Researcher: The target is a DUF4031 domain-containing protein from Bacteroidota, possibly just one domain of it, and the binder is a nanobody.

Target: MALVRFHWDFFGPDAVPTAEHFCRHVEEFCDREGITRPRTWTSAFPARCVATLECEEAHMRTVRDALRPKRAERIISP

Starting design: DVQLQASGGGSVQAGGSLRLSCVASQNIDDFIFIGWYRQVPGSQRERVALILFEHIFYAGSVEGRFTISRDNAKNSIYLQMNNLKPEDSAVYYCRAISERSYWGQGTQVTVSS

Computed backbone of the complex, before any changes:
């Protein structure tokens, strides 16, 4: 099964807690929509924090249309 | 910069109703999510209700009693709070998130037994 990752960028002094908070809401969205076993995390950089959702590619349209990520990429498993 | 103006708090008896309003300085559709949080002294702010684009989420403790809604023409969201309980007493905050997080000032809700 192919996986996809979606990303959102957060800025400012509260970027880290904002990205973490966003991930909790994404998890609730996935539960409500029947997207099983989503993986979320945050990645902190000096100027921003990135929230990431990884899920099965079958859910790409649902996530893209509802959550409007900044970027998405397909993950190729070895 | 985004400004949020919350209003509508007050004192009511248990079982009563209040309606909170939050006016944003820009279109509601510009936010990833917008909604209501509450805080009692000594605790962290907790989510009460929010709109994530077209989807609405509630805290379990308020589901069925509170209703969040929006009026895009007025750049506003609302929280209709019915069947209020003493444990709903808190300062209520409007929050909007786009690339950054923005908070309104609090409005006090006090529910008497």
């Amino acid at each position: 099964m192919a996986l996809v990752r979606f990303h959102w960028d957060f800025f400012g002094p509260d970027a880290v807690p904002t990205a973490e908070h966003f991930c909790r809401h994404v998890e609730e969205f996935c539960d409500r929509e029947g997207i099983t076993r989503p993986r979320t995390w945050t990645s902190a950089f000096p100027a921003r924090c990135v929230a990431t959702l990884e899920c099965e590619e079958a859910h790409m349209r649902t996530v893209r249309d509802a959550l409007r990520p900044k970027r998405a990429e397909r993950i190729i498993s070895p | 910069d985004v400004q949020l103006q919350a209003s509508g708090g007050g004192s009511v008896q248990a079982g009563g109703s209040l309606r909170l309003s939050c006016v944003a300085s820009q279109n509601i559709d510009d936010f990833i999510f917008i909604g209501w949080y509450r805080q009692v002294p000594g605790s962290q702010r907790e989510r009460v209700a929010l709109i994530l684009f077209e989807h609405i989420f509630y805290a379990g403790s308020v589901e069925g009693r509170f209703t969040i809604s929006r009026d895009n023409a007025k750049n506003s969201i609302y929280l209709q709070m019915n069947n209020l309980k003493p444990e709903d007493s808190a300062v209520y905050y409007c929050r909007a998130i786009s690339e950054r997080s923005y908070w309104g000032q609090g409005t006090q809700v006090t529910v008497s037994s």

How does the nanobody sit?

Modeller: All structures and binding outcomes here come from computation, not from measurement. Numbering is sequential along each chain, with no antibody scheme.

The nanobody lies along a target helix. Its CDR1 residue Phe33 and framework residues Tyr37 and Arg47 meet the stretch around target His21 and His25, with Arg47 forming a salt bridge to target Glu28. CDR2 reaches target Phe29, Arg32 and Leu67, while CDR3 covers target Phe10, Phe11 and Thr18. Each mutant is compared with the reference, the best design so far.

Researcher: What happens with Ile56 to Trp and Arg95 to Asn?

Modeller: In CDR2, the backbone of Ile56 hydrogen-bonds to target Arg32; in CDR3, Arg95 hydrogen-bonds to target His21. The pair is computed to be unfavorable, and the mutant has no reliable placement. Asparagine may be too short to reach the histidine, but the added bulk of tryptophan could also be responsible.

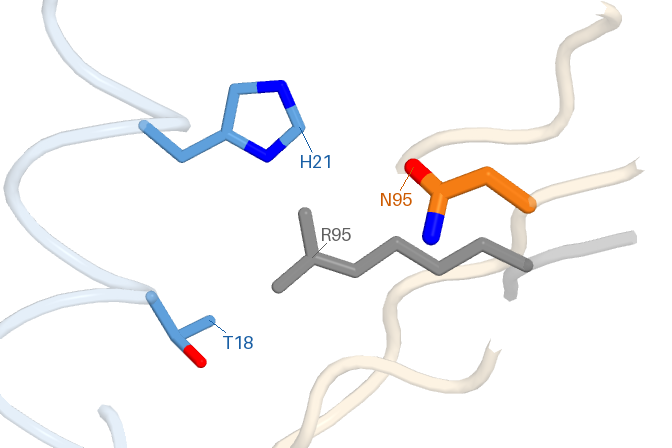
Arg95 to Asn near target Thr18 and His21, with the old side chain gray, the new one orange and target residues blue. The close-ups each come from a single predicted structure, whose polar contacts are dashed; some don't hold up in repeat predictions, and the text doesn't count them.

Researcher: And Phe33 to Leu with Leu52 to Phe?

Modeller: Phe33 rests against target His21, Phe22 and His25, and Leu52, in CDR2, against target Leu67. Predicted affinity rises sharply, making this mutant the reference. Leu33 keeps only His25, while Phe52 spreads across target Phe22, His25, Val26 and Leu67. Neighboring Phe53 also reaches target Phe22, although the Ile56 hydrogen bond is lost. The new ring probably fills a hydrophobic patch between the target's helices, with the smaller Leu33 leaving it room.

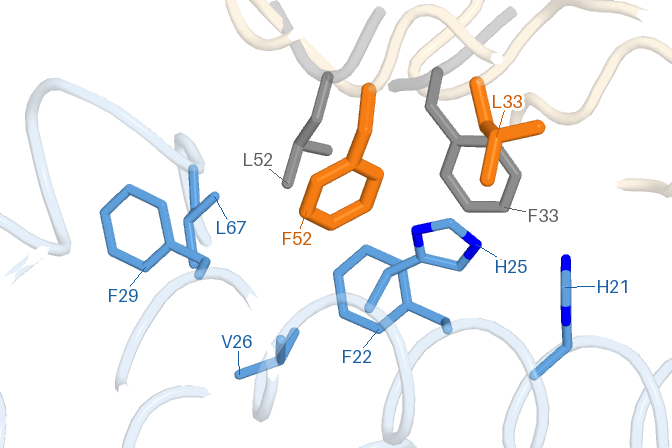
Phe33 to Leu and Leu52 to Phe among target His21, Phe22, His25, Val26 and Leu67.

Researcher: What about Arg100 to Trp?

Modeller: Arg100, in CDR3, lies against Phe11 in a target loop. The replacement brings a predicted loss. Tryptophan keeps that contact and adds target Gly12, so extra contact alone is not enough. This spot may suit a flexible, charged side chain better.

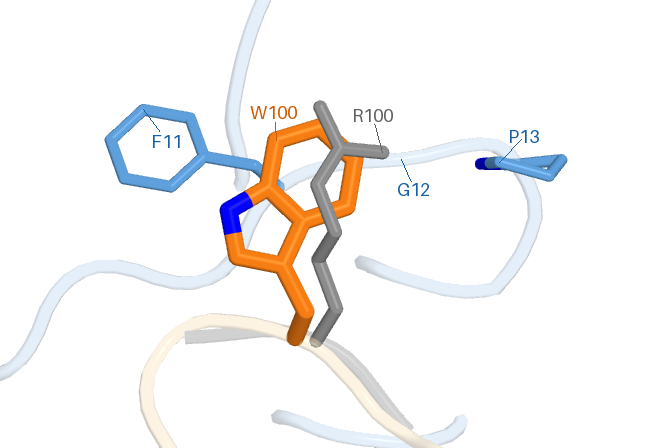
Arg100 to Trp beside target Phe11, Gly12 and Pro13.

Researcher: Suppose Glu99 to Trp comes with Arg100 to Tyr?

Modeller: Both original residues touch target Phe11. Glu99 also pairs its backbone with that residue's and, in the reference, forms a salt bridge to target Lys70. Predicted affinity falls steeply, with no dependable pose. Removing the salt bridge and crowding the loop with aromatics are both plausible causes.

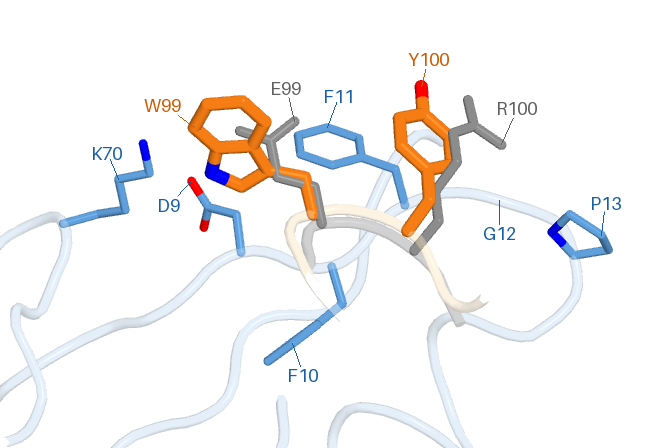
Glu99 to Trp and Arg100 to Tyr near target Phe10, Phe11 and Lys70.

Researcher: What does Leu33 to Phe do by itself?

Modeller: Leu33 touches target His25, and this restores the starting residue while keeping Phe52. The modelled interface deteriorates. The ring meets target His21 instead, and binder Arg47 loses its packing against that histidine. Leucine is therefore preferred alongside Phe52, perhaps because a second ring crowds the helix.

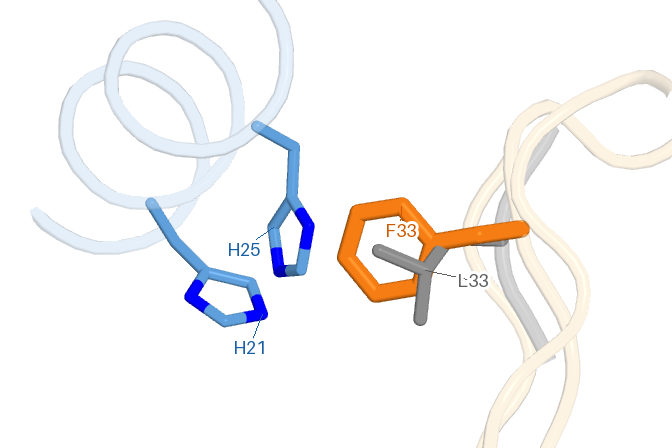
Leu33 to Phe beside target His21 and His25.

Researcher: And Leu33 to Phe together with Phe57 to Trp?

Modeller: Leu33 sits on target His25, while Phe57, in CDR2, only grazes target Glu28. This is a large predicted loss. Phe33 contacts target His21, Phe22 and His25, but binder Phe53 loses target Phe22 and binder Ile97 loses target Phe10. Trp57 still only brushes Glu28. Since the drop exceeds that for Phe33 alone, tryptophan seems to add a cost of its own.

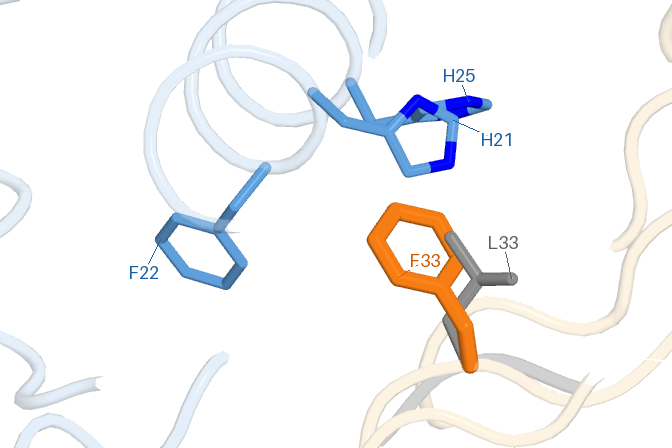
Leu33 to Phe against target His21, Phe22 and His25.

Researcher: How about Phe53 to Leu with Arg95 to Ala?

Modeller: Phe53 packs against target Phe22, Ala66, Leu67 and Arg68; Arg95 now only skims target Thr18 and His21. Predicted affinity decreases greatly, and no convincing complex emerges. Leucine may underfill the ring's site, though arginine could also matter for supporting CDR3.

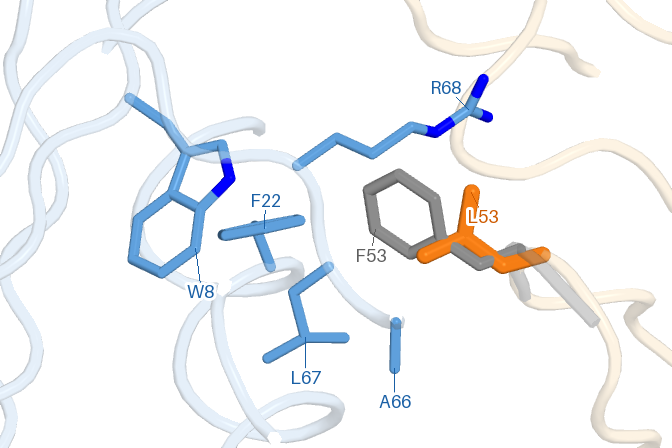
Phe53 to Leu near target Trp8, Phe22, Ala66, Leu67 and Arg68.

Researcher: What of Arg95 to His and Ile97 to Leu?

Modeller: Arg95 is at the margin of target Thr18 and His21, whereas Ile97, also in CDR3, nestles against target Phe10 and Thr18. The combination is computed to be strongly unfavorable, leaving the binding pose uncertain. Leucine is just as hydrophobic but branches differently, so shape may count here, although its effect cannot be separated from the histidine's.

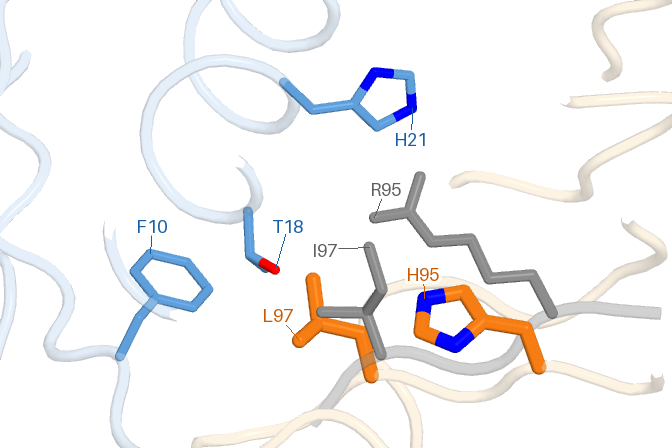
Arg95 to His and Ile97 to Leu near target Phe10, Thr18 and His21.

Researcher: Does Asp29 to Glu make a difference?

Modeller: Asp29, in CDR1, has no lasting contact with the target. Predicted affinity is essentially unchanged, and the reference stays. Glutamate keeps the charge and likewise makes no steady contact, which would explain the indifference.

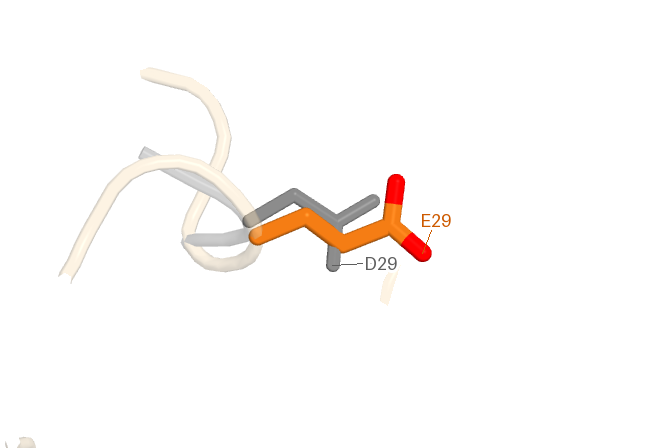
Asp29 to Glu, with no target residue close enough to show.

Researcher: What happens with Phe52 to Leu and Ile97 to Asp?

Modeller: Phe52 covers target Phe22, His25, Val26 and Leu67, and Ile97 meets target Phe10 and Thr18. The modelled interface deteriorates severely, and the nanobody finds no settled position. Shrinking the ring presumably leaves a gap, while aspartate puts a charge against a nonpolar surface. Either could be enough.

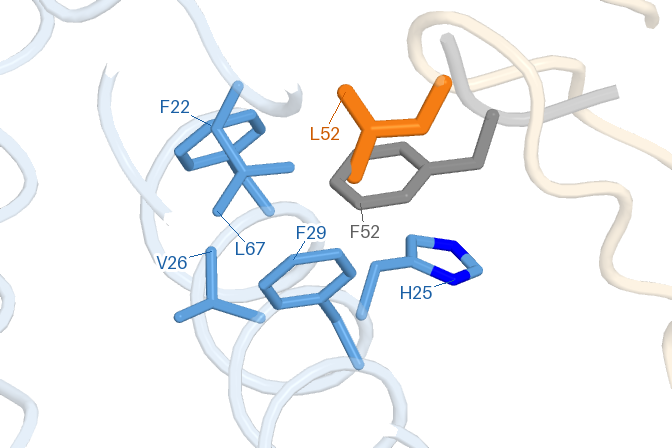
Phe52 to Leu among target Phe22, His25, Val26, Phe29 and Leu67.

Researcher: And Ile28 to Val with Ser98 to Asn?

Modeller: Ile28, in CDR1, makes no consistent target contact, and Ser98, in CDR3, just brushes target Phe10. Predicted affinity increases, so both replacements enter the reference. Val28 and Asn98 engage the target no more than their predecessors, so contacts do not explain the result. An effect on loop shape is possible, from either change.

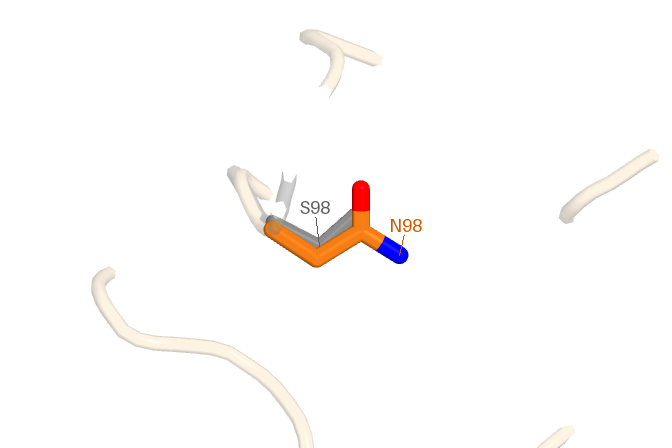
Ser98 to Asn, with no target residue near enough to draw.

Researcher: How do Phe52 to Trp and Ile97 to Leu fare?

Modeller: Phe52 occupies the patch around target Phe22, Val26 and Leu67, and Ile97 lies on target Phe10 and Thr18. Predicted affinity falls a long way, and no pose can be trusted. Tryptophan may be too large, but Leu97 also appeared in an earlier heavy loss and could be the cause.

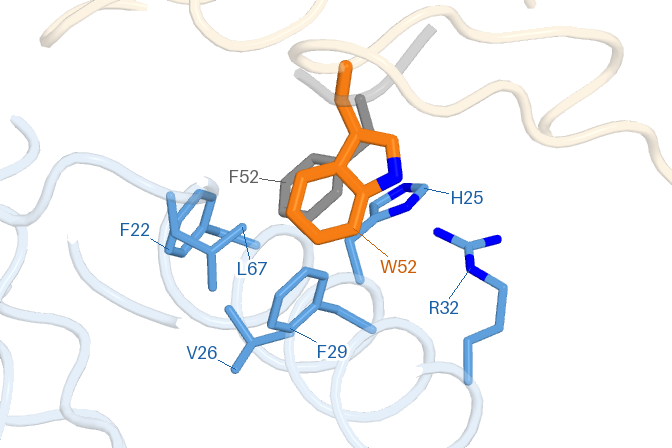
Phe52 to Trp near target Phe22, His25, Val26, Phe29 and Leu67.

Researcher: What does Arg100 to Trp do in the current reference?

Modeller: Arg100 still leans on target Phe11. The replacement is again computed to be unfavorable. Tryptophan touches target Phe11 and Gly12 as before, suggesting that this extra surface does not repay the loss of arginine's charge or flexibility.

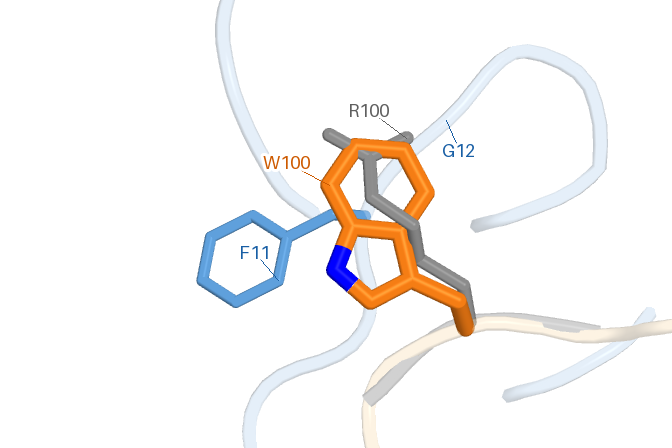
Arg100 to Trp next to target Phe11 and Gly12.

Researcher: What about Leu50 to Phe?

Modeller: Leu50, in CDR2, makes only glancing contact with target His21 and His25. Predicted affinity decreases. Yet Phe50 packs against His25, binder Ile56 regains its hydrogen bond to target Arg32, and binder Phe57 meets target Glu28 and Arg32. These additions do not account for a loss; the ring may strain the surrounding packing.

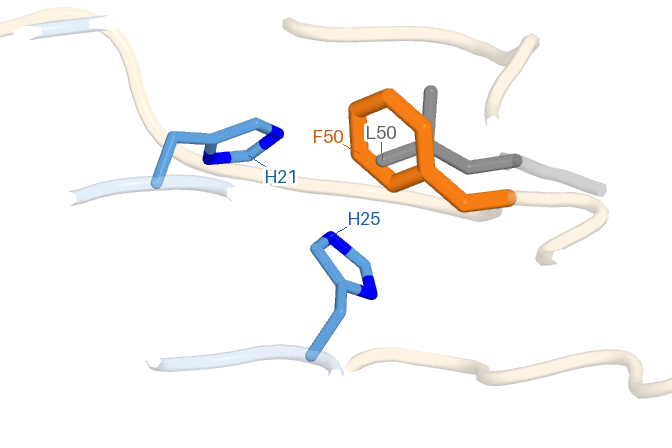
Leu50 to Phe beside target His21 and His25.

Researcher: And Leu50 to Asp with Phe52 to Tyr?

Modeller: Leu50 borders target His21 and His25, while Phe52 sits on target Phe22, His25, Val26 and Leu67. The result is a heavy predicted loss, without a credible bound arrangement. Both replacements bring polar groups into a largely hydrophobic region, where shedding water is probably costly.

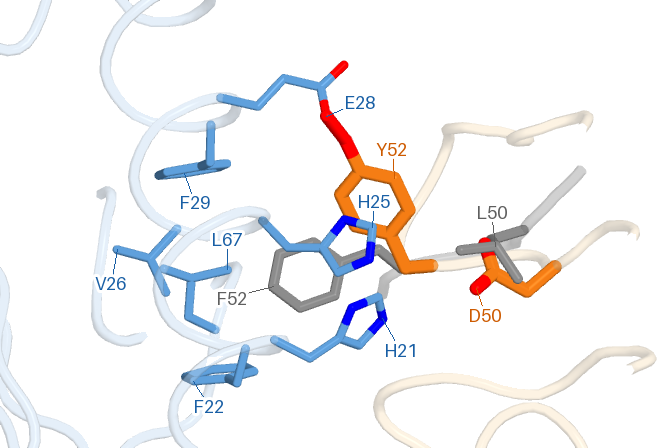
Leu50 to Asp and Phe52 to Tyr near target His21, Phe22, His25, Val26 and Leu67.

Researcher: What does Ile32 to Asn do?

Modeller: Ile32, in CDR1, contacts target Phe10 and Phe22. The modelled interface improves, and this mutant becomes the reference. Asn32 keeps Phe22 and gives up Phe10, while binder Ile56 recovers its backbone hydrogen bond to target Arg32. The smaller, polar residue may let the nanobody settle better. That bond also returned in the Phe50 mutant, however, so it is not a sufficient explanation.

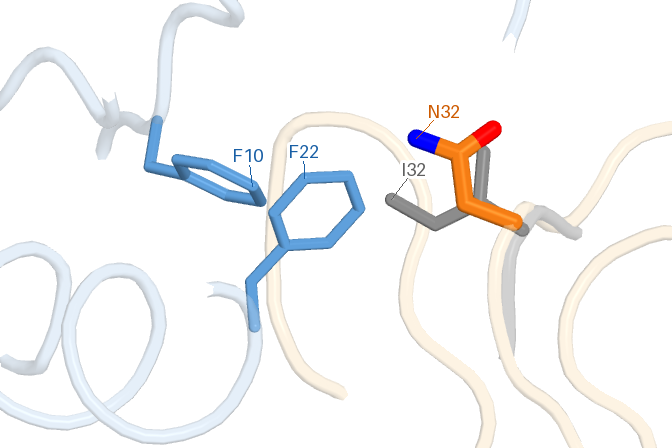
Ile32 to Asn beside target Phe10 and Phe22.

Researcher: How about Phe53 to Leu with Ile97 to Asp?

Modeller: Phe53 spans target Phe22, Ala66, Leu67 and Arg68, and Ile97 contacts target Phe10 and Thr18. Predicted affinity falls drastically, with no well-defined pose. The pair probably weakens hydrophobic packing on both sides of target Phe22, though neither replacement is tested alone.

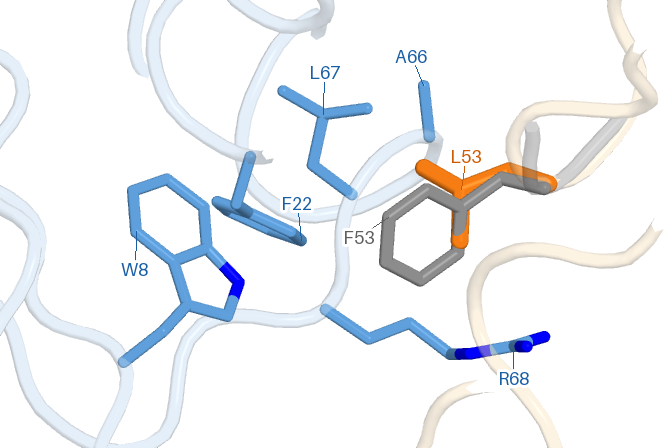
Phe53 to Leu, overlaid on the earlier design's pose, near target Trp8, Phe22, Ala66, Leu67 and Arg68.

Researcher: Which design comes out best overall?

Modeller: The one carrying Ile28 to Val, Ile32 to Asn, Phe33 to Leu, Leu52 to Phe and Ser98 to Asn. It has a confidently modelled interface and a large predicted gain over the start.

Final design: DVQLQASGGGSVQAGGSLRLSCVASQNVDDFNLIGWYRQVPGSQRERVALIFFEHIFYAGSVEGRFTISRDNAKNSIYLQMNNLKPEDSAVYYCRAINERSYWGQGTQVTVSS

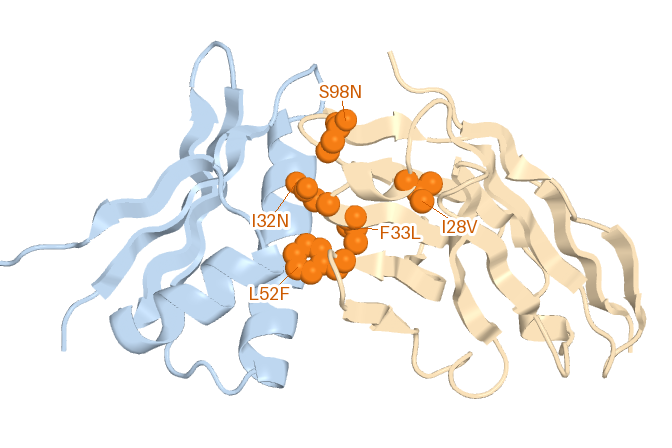
The final complex, with the target pale blue, the binder pale orange and side chains that differ from the start as orange spheres.

Researcher: So what does this target want from a binder?

Modeller: The predictions favor phenylalanines at binder positions 52 and 53, covering the hydrophobic patch around target Phe22 and Leu67, and isoleucine at 97 against target Phe10 and Thr18. That evidence comes from paired replacements, so individual contributions remain uncertain. Single replacements support leucine over phenylalanine at binder positions 33 and 50 beside target His25, asparagine over isoleucine at 32, and arginine over tryptophan at 100.

Around this core, the best design keeps polar partners: Tyr37 for target His21, Arg47 for target His25 and Glu28, and Glu99 for target Lys70 and the Phe11 backbone. The predictions argue against putting charge into the hydrophobic contacts, disturbing binder Arg95 together with other interface residues, or adding large aromatics merely to touch more of the target.